# Fitting a minibinder to a putative arsenate reductase

A tyrosine stands out from a helix on our target, offering a broad ring for packing and a hydroxyl for hydrogen bonding. The target is a putative arsenate reductase (ArsC) from the Terrabacteria group, and the binder is a helical miniprotein of 64 residues. All structures and outcomes here are computed predictions, untested by experiment.

Target sequence: MTHATDGLPGREVLDQLDRITDELTDRFHGTFGRETVEHFVEETFRLLDRSATVKIYLPTLTAHFARERLVDLAKVDGLTLVTAPQVLFVCVHNVGRSQLAAALLNHHAFGHVMVRSAGSQPQGEIPPVITEALGELDIQLAGAFPKPLTDEVVRAADVVVTMGCGDACPIFPGKRYLDWDVADPMGQPLSVVRGIRDDIGRRVRHLLDELID

Starting binder: NIEEIIEAFKEFEEAAKKLIPKDDSEGKAILASLKYEVERSKDEDDAQFYYNALKDFRKLVKKQ

This is the structural model for those sequences.
């Protein structure tokens, strides 16, 4: 429960978070009880609040990320049928490289790979030039907001790909870890971002070929 | 049925596009993400979840 003071969410937002909790409790019926779902929704809101530049969309972002976290938790706990390999892309802020990589893999995989992204220090907003560069290929962003690393998102991944975040991502046994030396698109014009997008695209397609072989 | 939910989503998506300010790149990215998730939903519960998220998102945009 959050207080209504000091810039915290008002009653309408709290009501929206309650509806999200109810919807996710129904969605995960038989897997998680309401107390667990409520905990994840509330925690997710607080986590995203730390990184959000623009706060008005926090309830929508919370709905999206909390659902992903609960899906991953169910997988980690062995409570769901695992039907697809899962890839986690990690960069520092989760507004550039990891967002490009996630969008490109989502696009090429056609639903055969579950894709996540996170930042070791999530911050900022996705620059419009990133959206523009993907739009030139008719590719839409998915999960397009900065998200922190969480225990379940790392543990649920089969492949973890880091891009410029050093040793920030926890290492667990039984996972494939890749480190891609990819240029940082932050502050770059579209002409440079195209090159970075295309570099990531080549790496993504090679990874996808290995996953579906 | 999931097809009816996706069709309703598309109607609300068009309305939401008109409401998002021209310089609100975050709002545009969120709308695109919701669209992506609805279109790849495997069952009615997922599609309904993201459709409800769109309806609430639109209310947030209007309050801007």
């Amino acid at each position: 429960m959050t207080h209504a003071t000091d810039g915290l969410p008002g009653r309408e937002v709290l009501d929206q978070l309650d509806r999200i909790t109810d919807e996710l409790t129904d969605r995960f019926h038989g897997t998680f009880g309401r107390e667990t779902v409520e905990h994840f929704v509330e925690e997710t809101f607080r986590l995203l609040d730390r990184s959000a530049t623009v706060k008005i969309y926090l309830p929508t972002l919370t709905a999206h990320f909390a659902r992903e976290r609960l899906v991953d938790l169910a997988k980690v706990d062995g409570l769901t049928l695992v039907t697809a390999p899962q890839v986690l892309f990690v960069c520092v802020h989760n507004v550039g490289r990891s967002q490009l990589a996630a969008a490109l893999l989502n696009h090429h995989a056609f639903g055969h790979v579950m894709v996540r992204s996170a930042g070791s220090q999530p911050q900022g907003e996705i620059p419009p030039v990133i959206t523009e560069a993907l739009g030139e290929l008719d590719i839409q962003l998915a999960g397009a907001f900065p998200k922190p690393l969480t225990d379940e998102v790392v543990r649920a991944a089969d492949v973890v790909v880091t891009m410029g975040c050093g040793d920030a991502c926890p290492i667990f046994p039984g996972k494939r870890y890749l480190d891609w030396d990819v240029a940082d698109p932050m502050g770059q014009p579209l002409s440079v971002v195209r090159g970075i997008r295309d570099d990531i695209g080549r790496r993504v397609r090679h990874l996808l070929d290995e996953l579906i072989d | 049925n999931i097809e009816e939910i996706i069709e309703a989503f598309k109607e609300f998506e068009e309305a939401a596009k008109k409401l998002i300010p021209k310089d609100d790149s975050e709002g545009k990215a969120i709308l695109a993400s919701l669209k992506y998730e609805v279109e790849r939903s495997k069952d009615e519960d997922d599609a309904q979840f993201y459709y409800n998220a769109l309806k609430d998102f639109r209310k947030l945009v209007k309050k801007q």

That tyrosine, target Y57, meets the binder's second and third helices. Each trial mutates the parent, meaning the best design so far.

## Trial 1: I30R

Should I30R go into the affinity-maturation round?

Result: No; it is predicted to undermine binding severely. On binder helix 2, I30 rests against target Y57 and L61. With arginine, no reliable binding arrangement emerges, probably because a long, charged side chain suits this hydrophobic patch poorly. The parent stays.

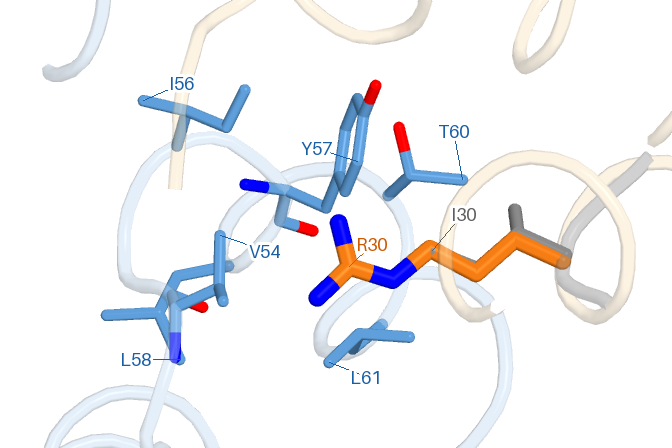
I30R laid onto the parent's pose, with the old side chain gray, the new one orange and target residues, including Y57 and L61, blue. In every panel, a dashed line is a polar contact in that particular model; the text follows the consensus of the predictions, so the two can differ.

## Trial 2: G27I, S33D and K63N

Would a variant with G27I, S33D and K63N lose or gain grip?

Result: Its predicted grip loosens greatly, and the parent stays. On helix 2, I27 presses against target Y57, which glycine only grazes, and binder D24 loses its hold on that tyrosine. D33 trades a hydrogen bond to the target's A144 backbone for bonds to H64 and the G143 backbone. On helix 3, N63 gives up a salt bridge to target E12. No single mutation can be blamed.

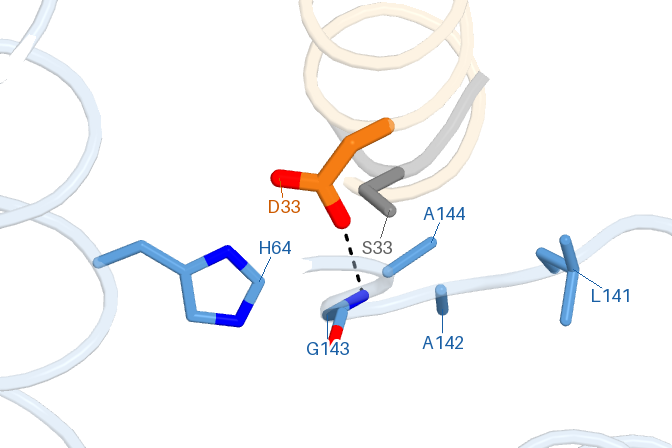
S33D beside target H64, G143 and A144.

## Trial 3: L60M

What is your verdict on L60M: a help, a hindrance or neither?

Result: A predicted hindrance, so leucine stays. On helix 3, L60 nestles against target Y57 and P59, whereas methionine lies against Q16 and I56. Branched leucine seems the better fit, despite the variant's new contacts with target E125 and P128.

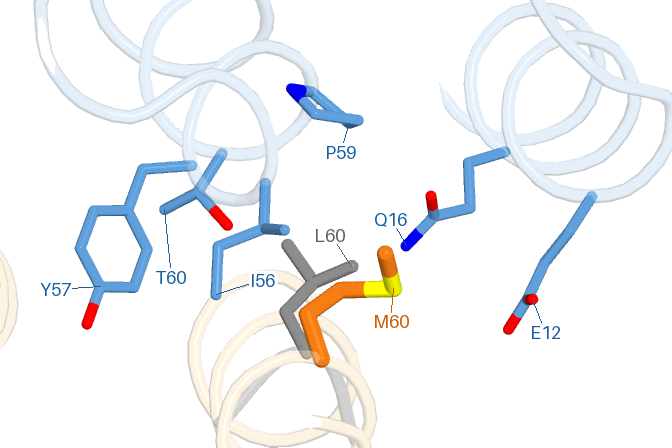
L60M among target Q16, I56, Y57 and P59.

## Trial 4: Y50W

Does Y50W improve complementarity at the interface?

Result: Yes, modelled binding improves, and W50 joins the parent. This helix 3 residue loses its hydrogen bond to target R67 but now lies against both R67 and H64. The larger ring plausibly repays the lost bond with broader packing.

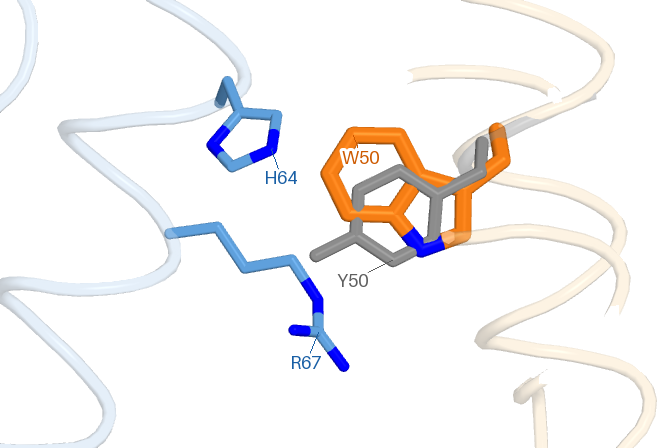
Y50W beside target H64 and R67.

## Trial 5: Y36W

Should we worry about what Y36W does to binding?

Result: No, predicted binding is about the same, and the parent stays. On helix 2, Y36 touches target A142, and tryptophan reaches N106 as well. The extra surface brings no evident benefit here.

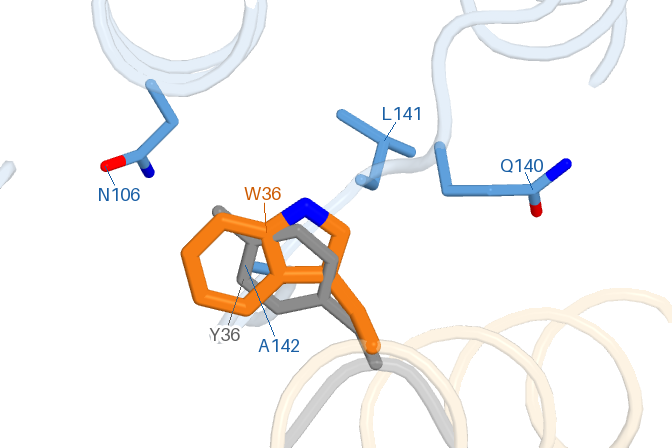
Y36W beside target N106 and A142.

## Trial 6: D24T, Y36H and N52Y

Do D24T, Y36H and N52Y together hurt or help binding?

Result: They hurt predicted binding badly, and none is kept. In a binder loop, T24 loses aspartate's hydrogen bond and packing with target Y57. H36 touches target Q140 and A142, while Y52 on helix 3 still meets target E23 but without a hydrogen bond. The binder shifts, bringing its F12, A16 and I20 against Y57. The lost bonds may have helped position it, though the mutations cannot be judged separately.

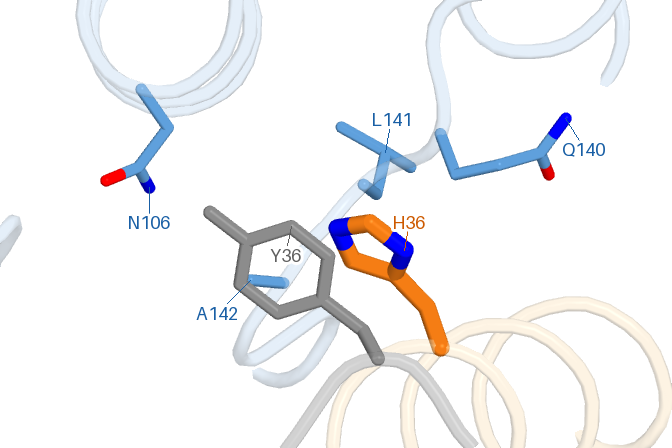
Y36H beside target N106, Q140 and A142.

## Trial 7: D46K

Does D46K belong in the affinity-maturation round?

Result: No; it is expected to weaken binding, so aspartate stays. On helix 3, D46 forms salt bridges with target R27 and R67. Lysine removes them and brings a positive charge near R67, likely turning attraction into repulsion.

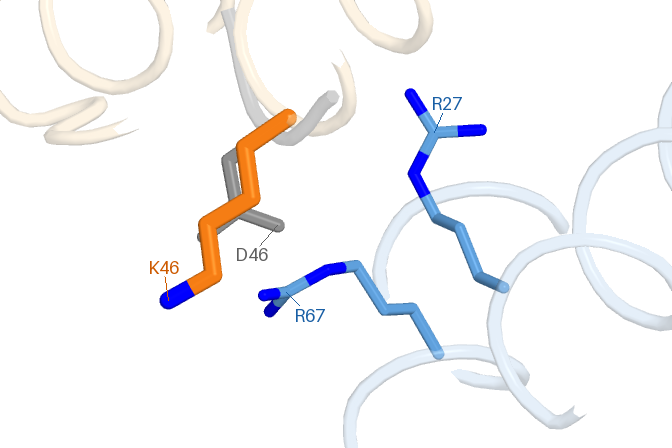
D46K beside target R27 and R67.

## Trial 8: D24W, I30Q and F49H

If the D24W, I30Q and F49H variant were made, how would its grip change?

Result: It is predicted to loosen drastically, and the parent stays. In the parent, D24 and I30 engage target Y57, and F49 on helix 3 sits among target E23, L24, A63 and R67. The variant cannot be placed with confidence. Making two hydrophobic positions polar may be responsible, but so may the bulky tryptophan.

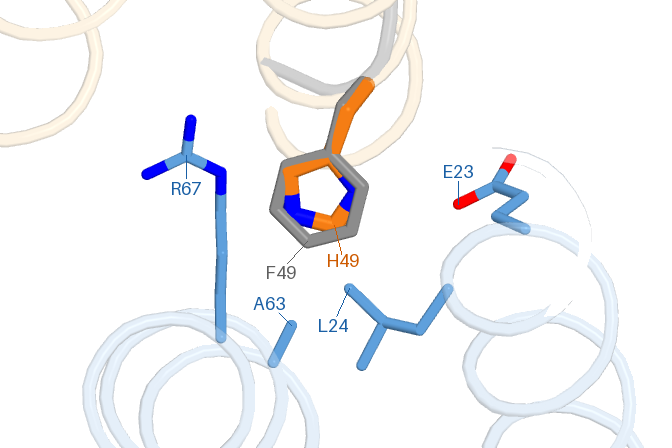
F49H laid onto the parent's pose among target E23, L24, A63 and R67.

## Trial 9: A29N

Is A29N a help, a hindrance or neither?

Result: A predicted help, and N29 is carried forward. On helix 2, alanine only brushes target A144, while asparagine reaches T131 with a hydrogen bond. Binder S33 also gains a bond to the A144 backbone, and Y36 settles against target N106. The neutral amide may help seat this whole stretch of helix.

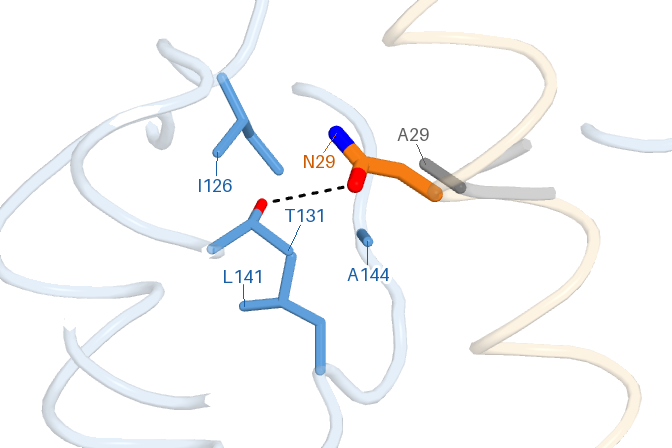
A29N beside target T131 and A144.

## Trial 10: A8E, Y36F and Y51K

Do A8E, Y36F and Y51K improve the fit to the target?

Result: Yes, computed binding improves, and all three enter the parent. F36 keeps its packing against target N106 and A142. The hydrogen bond that Y36 makes to N106 in the parent disappears, binder R40 forms one instead, and binder E37 loses its bond to target H64. Positions 8 (helix 1) and 51 (helix 3) make no lasting target contact but could influence fold or charge, so the credit belongs to the set.

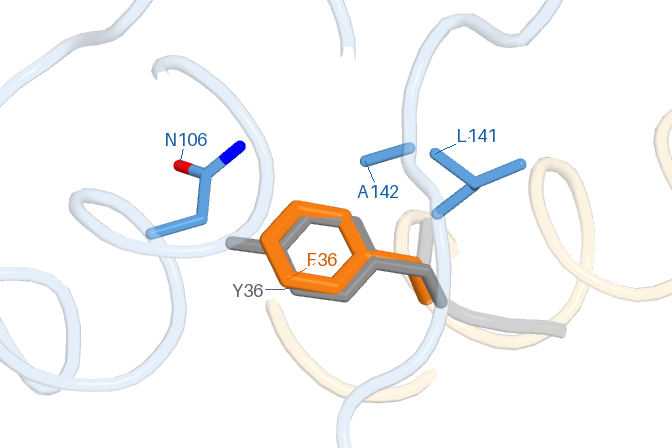
Y36F beside target N106, L141 and A142.

## Trial 11: G27A

Is G27A any cause for concern?

Result: Yes, binding is predicted to worsen sharply, so glycine stays. The added methyl group meets target Y57, binder D24 stops packing against that ring, and binder R40 loses its bond to target N106. These changes are modest and do not clearly explain so large a loss.

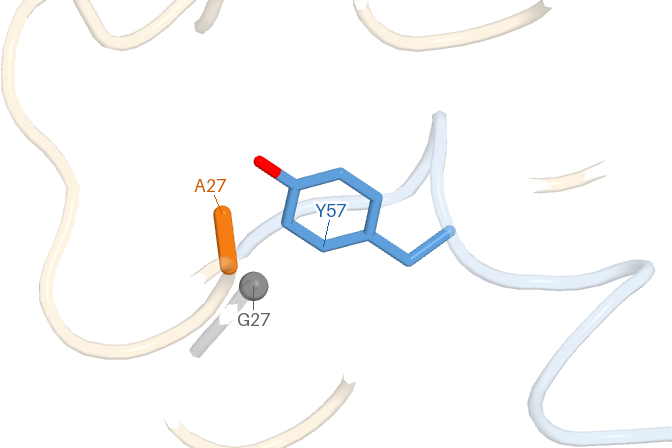
G27A beside target Y57.

## Trial 12: E37Q

Does E37Q hurt binding?

Result: No, predicted binding is essentially unchanged, and the parent stays. On helix 2, glutamine keeps contact with target H64, removes a negative charge near E68 and bonds to the A142 backbone. Binder S33 meanwhile loses its bond to the target's G143 backbone, so gains and losses may cancel.

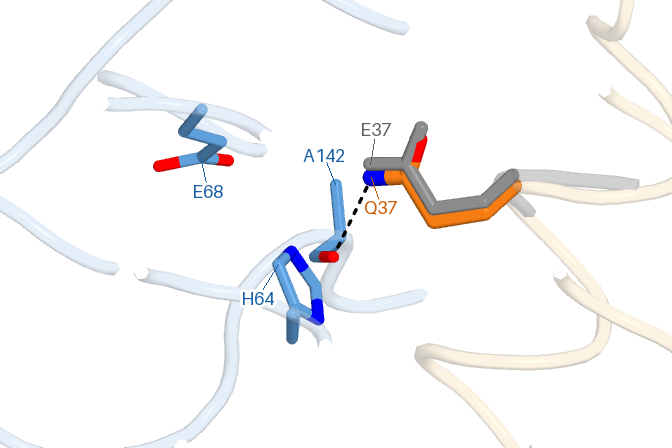
E37Q beside target H64, E68 and A142.

## Trial 13: I6K, F12E and G27A

Should I6K, F12E and G27A go into affinity maturation together?

Result: Optional; modelled binding seems unaffected, and the parent stays. Positions 6 and 12 on helix 1 make no persistent target contact. A27 again meets target Y57, but this time the contacts of binder D24 and R40 survive. Alanine's cost apparently depends on the rest of the binder, for reasons the contacts do not reveal.

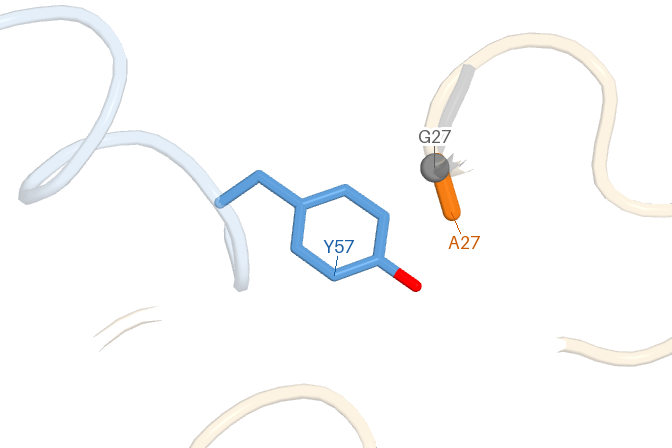
G27A with target Y57.

## Trial 14: N29E

Would the N29E variant lose or gain grip?

Result: Its predicted grip loosens, so asparagine stays. In this parent, N29 lies against target A144, while glutamate hydrogen-bonds to T131. That bond alone is evidently not enough, and the added charge or length may be unwelcome.

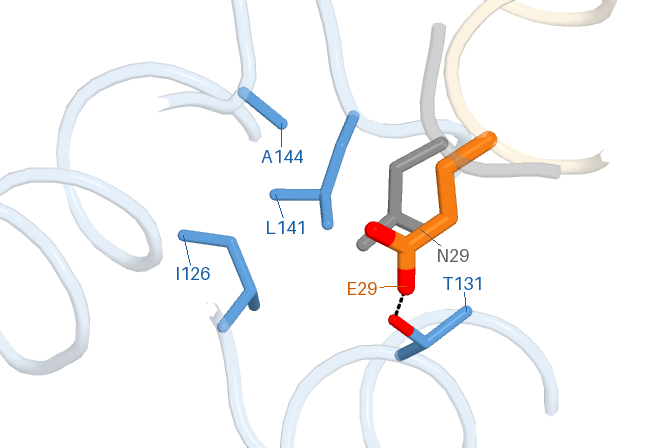
N29E beside target T131 and A144.

## Trial 15: I30L

What is your verdict on I30L: help, hindrance or neither?

Result: Neither, by prediction, and isoleucine stays. Leucine keeps the contacts with target Y57 and L61 and adds T60. The patch seems to accept either hydrophobic shape.

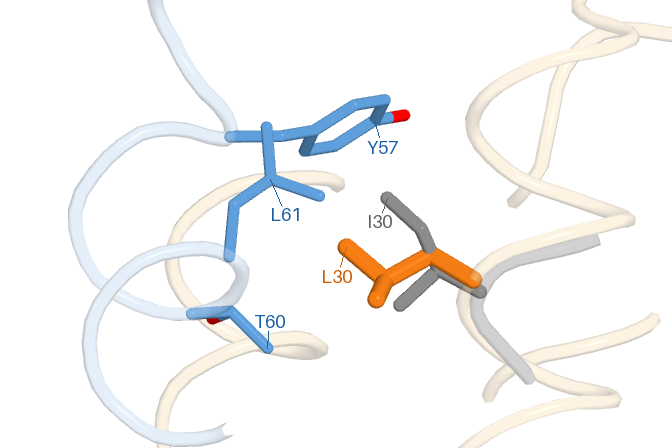
I30L beside target Y57, T60 and L61.

## What this target wants

The best design carries A8E, A29N, Y36F, Y50W and Y51K. It is predicted to bind far better than the start, with a confidently modelled interface.

Final binder: NIEEIIEEFKEFEEAAKKLIPKDDSEGKNILASLKFEVERSKDEDDAQFWKNALKDFRKLVKKQ

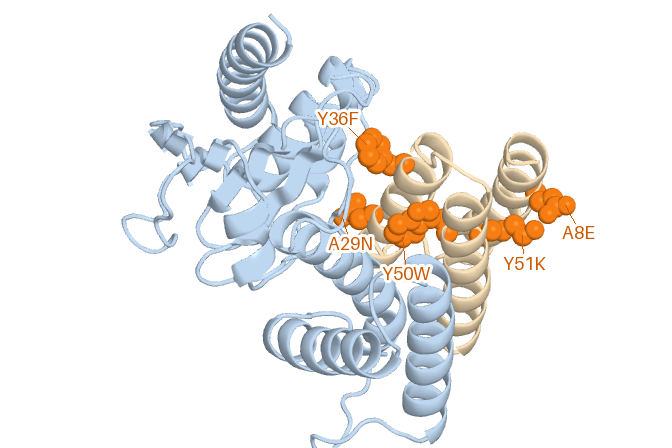
The final complex, with the target pale blue, the binder pale orange and side chains that differ from the start as orange spheres.

The predictions favor surrounding target Y57 with a hydrogen-bonding aspartate at binder position 24, isoleucine or leucine at 30, and leucine at 60. Binder F57 and V61 also touch this tyrosine, though no trial varies them. Glycine is the safest choice at 27, where alanine is tolerated in one setting and very costly in another.

Around target R27, H64 and R67, they favor a negative charge at binder position 46 and broad rings at 49 and 50, with the clearer evidence for W50. Along the target's A142 to A144 loop, they favor a neutral amide at 29, with S33 bonding to the backbone and an aromatic ring at 36. Position 37 accepts glutamate or glutamine.

They argue against arginine at 30, lysine at 46, glutamate at 29 and methionine at 60, and against combinations that sacrifice the hold of binder D24 on target Y57.